# Recognition of a DUF1508 domain by an antibody Fv

The target is a DUF1508 domain-containing protein from Sporocytophaga, or possibly one domain of it: MEFIPKFQITFNNQFNYRLKSTTGKVILSGQGYISQEACRKGIEQVKASAPYDSRYERKNSLNNNQYYFILRSANGDSLGRSEMYYSHEAREEAIDEVSRTAPFSMVEQYADFIF

The starting Fv is: VH: QVQLVQSGAEVKKPGSSVKVSCKASGYTFTSYFMHWVRQAPGQGLEWIGYIVPGNGFTEYNQKFKDKATITADESTNTAYMELSSLRSEDTAVYYCARGHPPLDYWGQGTLVTVSS VL: DIQMTQSPSTLSASVGDRVTITCSASSSLKDVHWYQQKPGKAPKLLIYTTDKLQSGVPARFSGSGSGTEFTLTISSLQPDDFATYYCHQTNYSPETFGQGTKVEVK

Modelled complex:
């Protein structure tokens, strides 16, 4: 099944977002926000930074030889982080996907979850 | 078959404003950035900013943030740039260009002349 | 802002010459794009992502480079190639262009 790229807002003690690709895979996640408004503002900052390669900080986990990235604002603030990848190539592919999809992704309307 | 057609040349007095249009055809308007780039007479290219037509998000070169306002109308596949408080140094050719991120198709340019 | 400095600013050449234009960036870049512009016309994309040839662009055009130094090469200059060339970076906001290199008849 083909998915539409979108930001999903969730709540579990804090608001957060996930950016989902056309395959339904989570390719970027936020860091927790005190309100839905702050979360939506964070998403706008993601859209502003995503096209610019200079906003991606490439990182390695010394344990397990894993690779990930952090997307940062112009001011250096952390906007989101990726999943863990097992190769440089997979991480770079994910960066390319965030860059291509985030600016054009819609924000799914928030709805309370029943737990 | 991708085509960007801009509005015609304008002659304006200092202090006035102008709105330049860029009509897109031959592609899905909401799937690409629309950029604006200026070129003063005899000078190089200077990036103004872009819009994401589907959601209205804009990014500006801070140099132009108080000068230019970029908008888009999905119903007509047209991007706009309004220049306010015109001064003589705003005299330039203004281009729209489609991006992803290279600027692969450009409009023909719109000459805006500001003179008293 | 990233300064893009092209060298030379003006280049006199003859048909058949190999022409090399360089673009120096003030910070390391992942890639650059190259455009050709003729008087009274809009710029035209030639090379994107440093070394990828845009559709419809003759094979005599090529690009290379990494880090802070990038080049555009025309292997054998043709009459249609007398124009001004610009490099362009999109890694940082604001996006910036080089000042241009005018290639003119010798």
């Amino acid at each position: 099944m083909e998915f539409i790229p979108k930001f999903q807002i969730t709540f579990n003690n804090q608001f957060n977002y996930r950016l989902k690709s056309t395959t339904g895979k989570v390719i970027l996640s936020g860091q927790g926000y005190i309100s839905q408004e702050a979360c939506r503002k964070g998403i706008e900052q993601v859209k502003a930074s995503a096209p610019y390669d200079s906003r991606y900080e490439r990182k390695n986990s010394l344990n397990n030889n894993q690779y990930y990235f952090i997307l940062r604002s112009a001011n250096g603030d952390s906007l989101g982080r990726s999943e863990m990848y097992y190769s440089h190539e997979a991480r770079e592919e994910a960066i390319d996907e965030v860059s291509r999809t985030a600016p054009f992704s819609m924000v799914e309307q928030y709805a309370d979850f029943i737990f | 078959q991708v085509q960007l057609v801009q509005s015609g040349a304008e002659v304006k007095k200092p202090g006035s404003s102008v709105k330049v249009s860029c009509k897109a055809s031959g592609y899905t308007f909401t799937s690409y950035f629309m950029h604006w780039v200026r070129q003063a007479p005899g000078q190089g290219l200077e990036w103004i900013g872009y819009i994401v037509p589907g959601n209205g998000f804009t990014e500006y070169n801070q140099k132009f943030k108080d000068k230019a306002t970029i908008t888009a109308d999905e119903s007509t596949n047209t991007a706009y740039m309004e220049l306010s408080s015109l001064r003589s140094e705003d005299t330039a050719v203004y281009y729209c260009a489609r991006g992803h991120p290279p600027l692969d198709y450009w409009g023909q340019g719109t000459l805006v002349t500001v003179s008293s | 802002d990233i300064q893009m400095t092209q060298s030379p600013s003006t280049l006199s050449a003859s048909v058949g010459d190999r022409v090399t234009i360089t673009c120096s960036a003030s910070s390391s870049l992942k890639d650059v794009h190259w455009y050709q512009q003729k008087p009274g016309k809009a710029p035209k994309l030639l090379i994107y992502t440093t070394d990828k040839l845009q559709s419809g662009v003759p094979a005599r055009f090529s690009g290379s480079g990494s880090g802070t130094e990038f080049t555009l090469t025309i292997s054998s200059l043709q009459p249609d190639d007398f124009a001004t060339y610009y490099c362009h970076q999109t890694n940082y906001s604001p996006e910036t262009f080089g000042q241009g290199t005018k290639v003119e008849v010798k």

The site is largely helical. At one end, VH Phe33 and VH Val52 rest on the target's Pro103 and Phe104. At the other, the light chain meets Tyr52, Asp53 and Ser54, beside the acidic Glu92 and Asp96. Antibody residues are marked VH or VL and numbered sequentially along each chain; unmarked residues belong to the target.

All structures and binding effects here are model predictions, and experiments might show something different. Each step mutates the incumbent, the best design so far, and is compared with it.

## CDR-H3 and the backbone hydrogen bonds

Step 1 makes VH P101R in CDR-H3, where the proline has no lasting contact with the target. Predicted affinity is higher, and the mutant becomes the incumbent. The arginine forms a salt bridge with Asp96, so the gain probably comes from bringing a long, positive side chain within reach of an acidic surface.

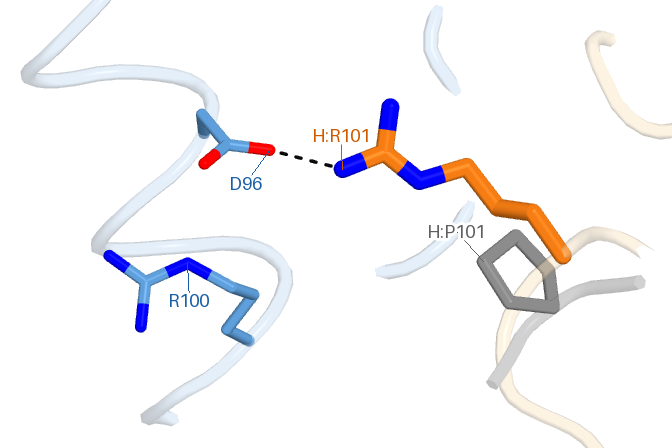
VH P101R near Asp96 and Arg100, with the old side chain in gray, the new one in orange and target residues in blue. The close-ups each come from a single predicted structure, whose polar contacts are dashed; the text counts only contacts that most of the models share.

Step 2 combines VH N55D/VL N91R. VH Asn55, in CDR-H2, hydrogen-bonds to the backbone of Pro103. VL Asn91, in CDR-L3, lies against Asp53, and its backbone hydrogen-bonds with Asp53 and Ser54. The pair comes out far behind in the prediction, with no reliable binding geometry. Aspartate lacks asparagine's side-chain donor, and arginine may crowd a close backbone pairing, but the two effects cannot be separated.

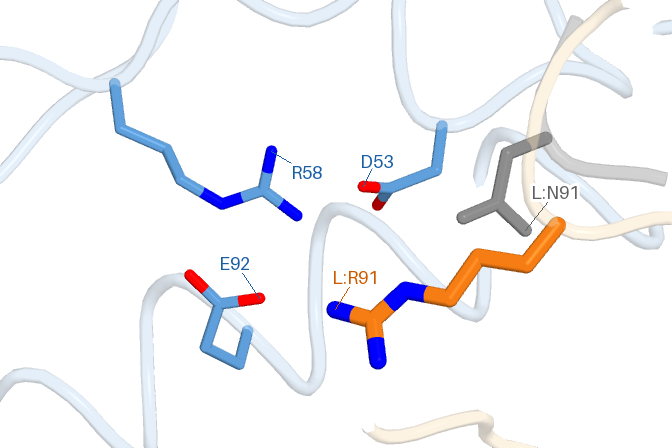
VL N91R, shown with Asp53, Arg58 and Glu92.

## The heavy-chain surface and the rim of CDR-L3

Step 3, VH Y50F, removes the hydroxyl from a CDR-H2 tyrosine that only grazes Lys47, Pro51 and Tyr52. The mutant ranks lower. Phenylalanine still brushes Pro51 and Tyr52, while VH Glu59 gains contact with Tyr52 and VH His100 with Ser99. The salt bridge from VH Arg101 to Asp96 disappears. The hydroxyl may help to position neighboring side chains.

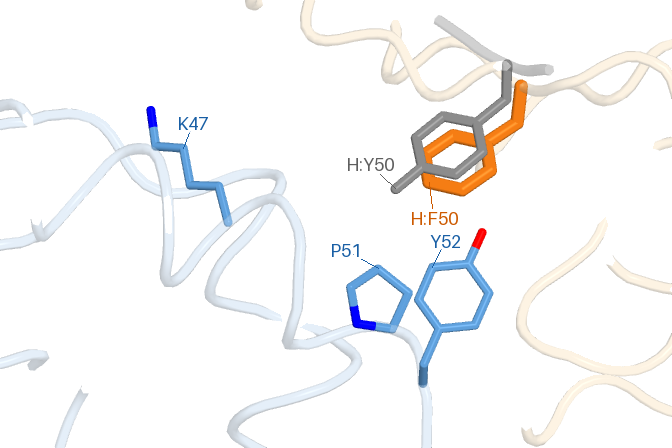
VH Y50F beside Lys47, Pro51 and Tyr52.

In step 4, VH H100L replaces a CDR-H3 histidine that lies against Arg100. Predicted affinity is lower. The leucine contacts Phe104 instead, and this hydrophobic pairing apparently does not make up for losing a flat, polar ring beside the arginine.

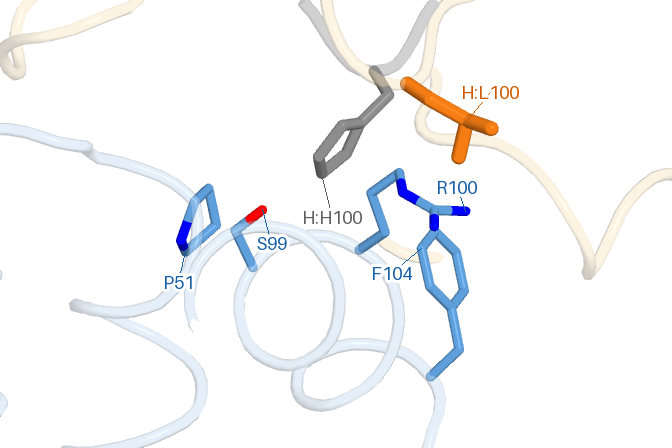
VH H100L among Pro51, Ser99, Arg100 and Phe104.

Step 5 is VH F57Y/VL Y92F. VH Phe57, in CDR-H2, covers Lys47 and Ala48 on a target helix, and VL Tyr92, in CDR-L3, rests on Ser54. This design comes out behind in the prediction. VL Phe92 still meets Ser54, VH Tyr57 keeps only Ala48, and VH Glu59 gains contact with Tyr52. This step alone cannot say which mutation is responsible.

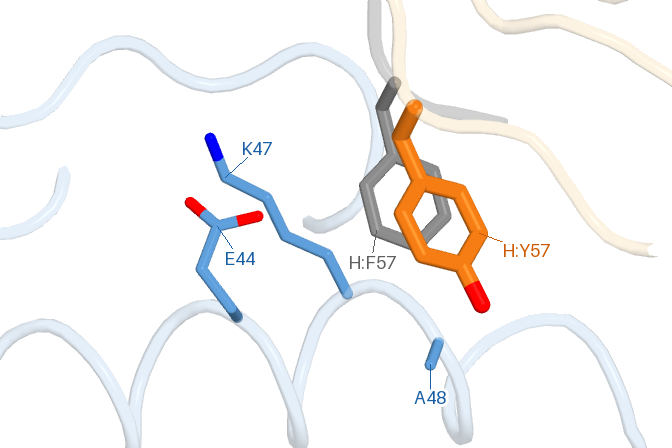
VH F57Y, shown with Glu44, Lys47 and Ala48.

Step 6 applies VH F57Y alone to the ring covering Lys47 and Ala48. It too ranks lower. The Lys47 contact is again lost, and VH Glu59 again meets Tyr52. The added hydroxyl seems to disturb a nonpolar fit against the hydrocarbon part of the lysine. This could account for step 5, leaving the effect of VL Y92F unknown.

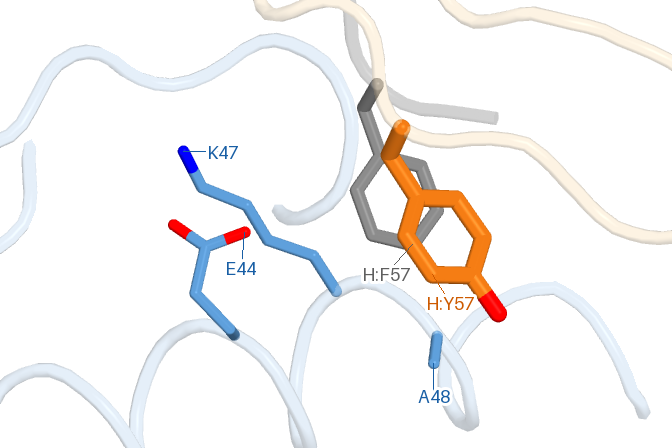
The single mutation VH F57Y near Glu44, Lys47 and Ala48.

Step 7, VL Y92K, exchanges the ring resting on Ser54 for a flexible, charged chain. Predicted affinity is lower. The lysine still reaches Ser54, but VL Asn91 no longer lies against Asp53. The ring may steady this part of CDR-L3, and the added charge finds no salt-bridge partner.

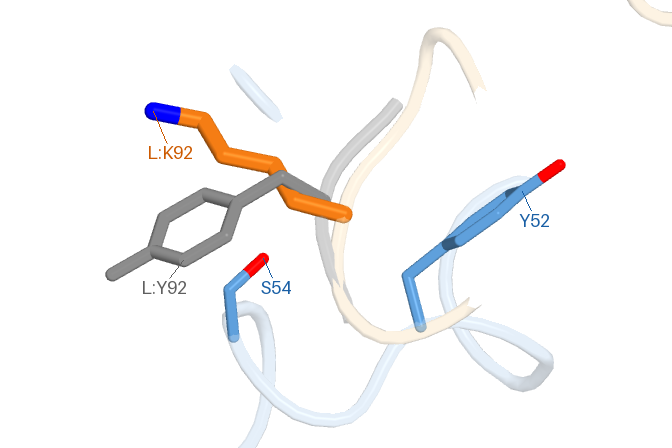
VL Y92K beside Tyr52 and Ser54.

## The acidic patch and the surroundings of Tyr52

Step 8 makes VL K30W in CDR-L1. In the incumbent, the lysine lies against Asp53 and forms salt bridges with Asp53 and Glu92, despite the like charge of nearby Arg58. The mutant ranks far lower, and the complex cannot be modelled with confidence. A bulky, neutral indole cannot replace those ionic contacts, which is the likely cause.

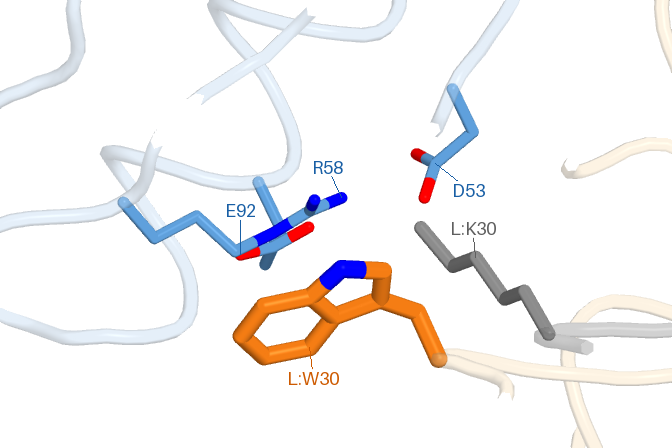
VL K30W, shown with Asp53, Arg58 and Glu92.

Step 9, VH F57Y/VL K30G, alters both the ring on Lys47 and Ala48 and the lysine bridging Asp53 and Glu92. Predicted affinity is much lower, and no dependable arrangement emerges. VH F57Y alone is less damaging, so removing the lysine probably adds to the loss, although the glycine is not tested separately.

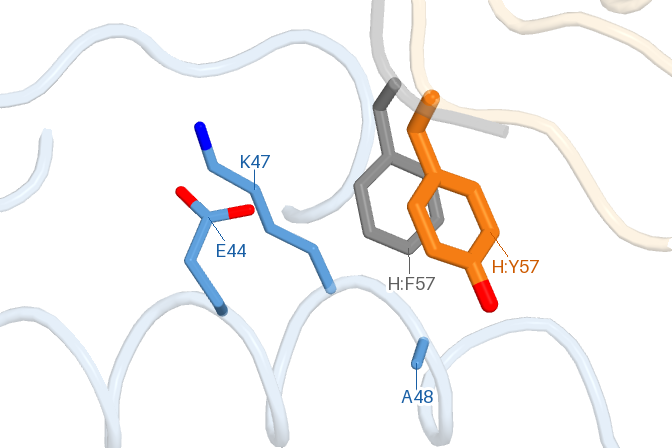
VH F57Y, from the paired mutation, near Glu44, Lys47 and Ala48.

With VH Y50L, step 10 returns to the tyrosine that skims Lys47, Pro51 and Tyr52. The mutant comes out behind in the prediction. Leucine retains only a faint contact with Tyr52, against which VH Glu59 now settles. Hydrophobic bulk alone seems a poor substitute for the tyrosine's shape and hydroxyl.

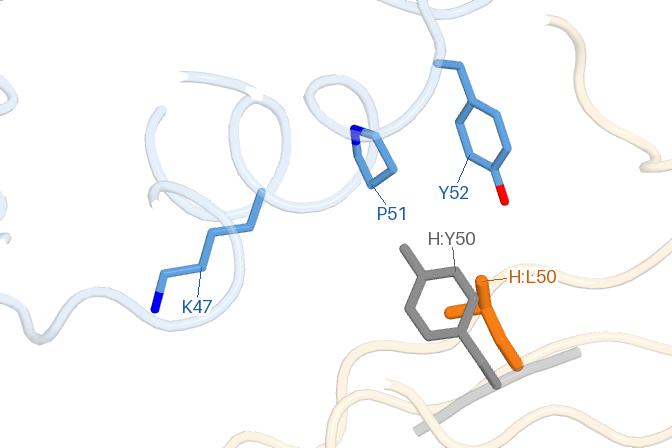
VH Y50L beside Lys47, Pro51 and Tyr52.

Step 11, VL K30R, puts another basic residue in place of the lysine paired with Asp53 and Glu92. Predicted affinity is about the same, and the incumbent stays. Arginine keeps both salt bridges and also lies against the like-charged Arg58. Elsewhere, VH Phe33 loses contact with Pro51 and VH Arg101 loses its bridge to Asp96. Together with steps 8 and 9, this suggests that positive charge is the main requirement here.

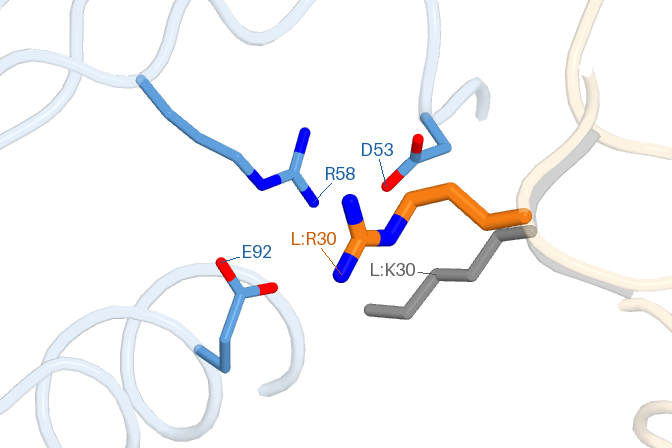
VL K30R among Asp53, Arg58 and Glu92.

Step 12, VL N91S, shortens the residue that lies against Asp53 and bonds through its backbone to Asp53 and Ser54. The mutant comes out ahead in the prediction and becomes the incumbent. Serine gives up the packing on Asp53 but keeps the backbone hydrogen bonds, and VL Glu95 now touches and hydrogen-bonds to Tyr52. A smaller side chain may let the loop seat more comfortably.

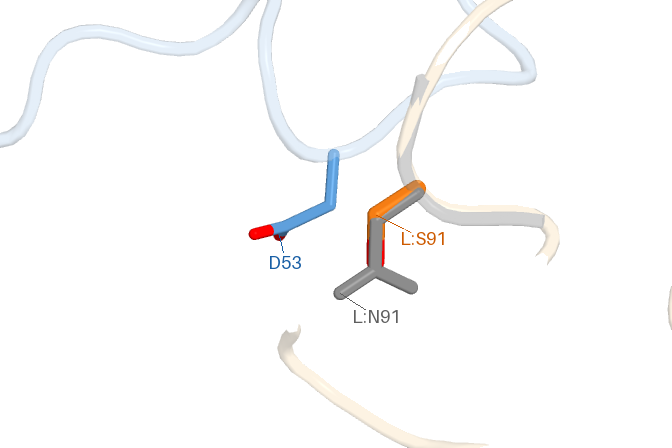
VL N91S next to Asp53.

Step 13, VH Y50G, removes the whole side chain that lightly touches Lys47, Pro51 and Tyr52. This design ranks far lower. Glycine makes no lasting contact, VL Glu95 loses its hold on Tyr52, and VH Glu59 hydrogen-bonds to that residue instead. With phenylalanine and leucine also behind, VH Tyr50 appears to organize this region, a role its sparse direct contacts would not suggest.

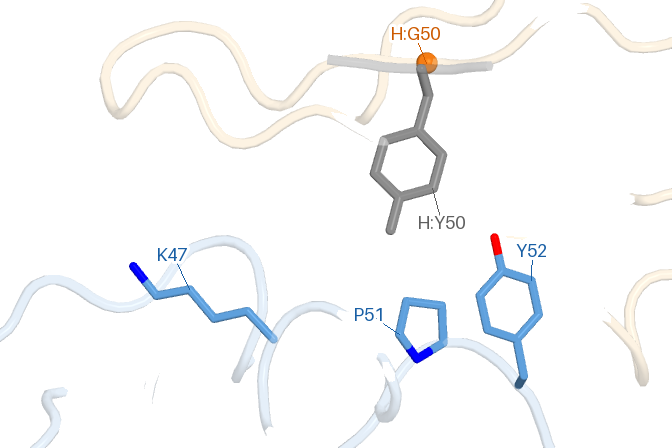
VH Y50G, shown with Lys47, Pro51 and Tyr52.

## Edges of the site near Phe104, Lys47 and Tyr52

Step 14 combines VH Y32I/VH F57M. VH Tyr32, in CDR-H1, only grazes Phe104, while VH Phe57 covers Lys47 and Ala48. Predicted affinity is higher, and both mutations enter the incumbent. Isoleucine remains marginal to Phe104, and methionine keeps the contact with Lys47 but not Ala48. VH His100 gains Ser99, while VL Glu95 loses its hydrogen bond to Tyr52. Flexible, nonpolar methionine may suit the lysine's stem, but the contacts do not clearly explain the gain, and neither mutation can be credited alone.

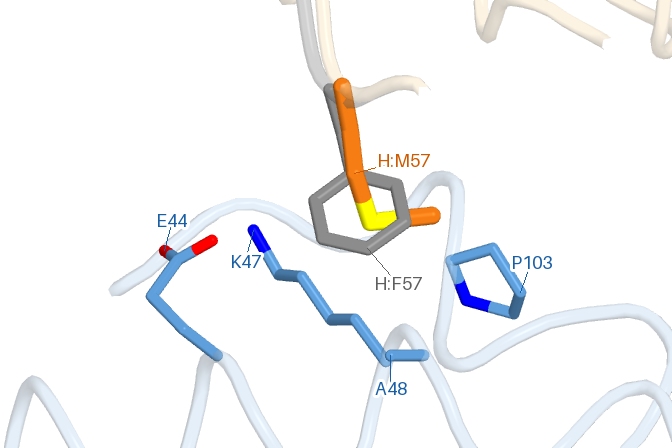
VH F57M among Glu44, Lys47, Ala48 and Pro103.

In step 15, VH N55W replaces the asparagine bonded to the backbone of Pro103. The mutant ranks lower. Tryptophan bonds to the backbone of Phe104 instead and spreads over Phe104, Ser105 and Met106. The broader contact does not help, perhaps because the compact amide gives a better-placed hydrogen bond.

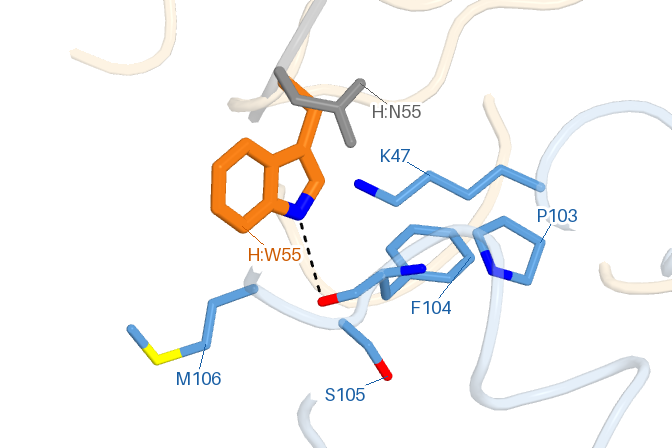
VH N55W, shown with Lys47, Pro103, Phe104, Ser105 and Met106.

Step 16, VL S93M, lengthens a CDR-L3 serine that rests on Tyr52. Predicted affinity is essentially unchanged, so the serine stays. Methionine also rests on Tyr52, and VL Glu95 regains its hydrogen bond there. The position seems to tolerate a larger side chain without profiting from it.

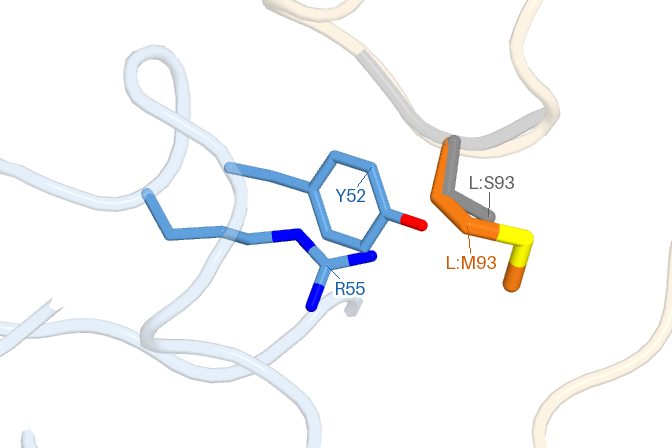
VL S93M beside Tyr52 and Arg55.

## The resulting interface

The best design is the incumbent from step 14, carrying VH Y32I/F57M/P101R and VL N91S: VH: QVQLVQSGAEVKKPGSSVKVSCKASGYTFTSIFMHWVRQAPGQGLEWIGYIVPGNGMTEYNQKFKDKATITADESTNTAYMELSSLRSEDTAVYYCARGHRPLDYWGQGTLVTVSS VL: DIQMTQSPSTLSASVGDRVTITCSASSSLKDVHWYQQKPGKAPKLLIYTTDKLQSGVPARFSGSGSGTEFTLTISSLQPDDFATYYCHQTSYSPETFGQGTKVEVK

It ranks far higher than the starting Fv, and its interface is predicted with confidence. In this model VH Arg101 hydrogen-bonds to the backbone of Pro51, and the Asp96 salt bridge of step 1 is absent. VL Lys30 keeps its bridge to Glu92 and still lies against Asp53.

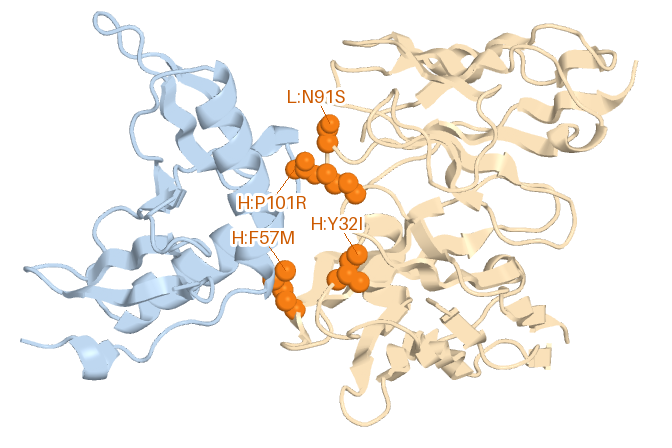
The final complex, with the target in pale blue, the Fv in pale orange and side chains that differ from the start as orange spheres.

## What the target wants from a binder

The predictions favor positive charge toward the acidic surface: lysine or arginine at VL 30, and arginine at VH 101, although the latter's partner varies. Along Asp53 and Ser54 they favor a small residue at VL 91 with its backbone hydrogen bonds intact, and tyrosine over lysine at VL 92. Around Tyr52 they favor tyrosine at VH 50, while VL 93 accepts serine or methionine.

On the heavy-chain side, the favored design keeps the unvaried VH Phe33 and VH Val52 against Phe104, asparagine at VH 55 for the Pro103 backbone, and histidine at VH 100 beside Ser99 and Arg100. Lys47 appears to prefer a nonpolar partner at VH 57, with methionine supported only in combination with VH Ile32.

The predictions argue against removing the charge at VL 30, trimming VH Tyr50, adding a hydroxyl to the ring at VH 57, pairing VH Asp55 with VL Arg91, or trading the polar residues at VH 55 and VH 100 for hydrophobic bulk.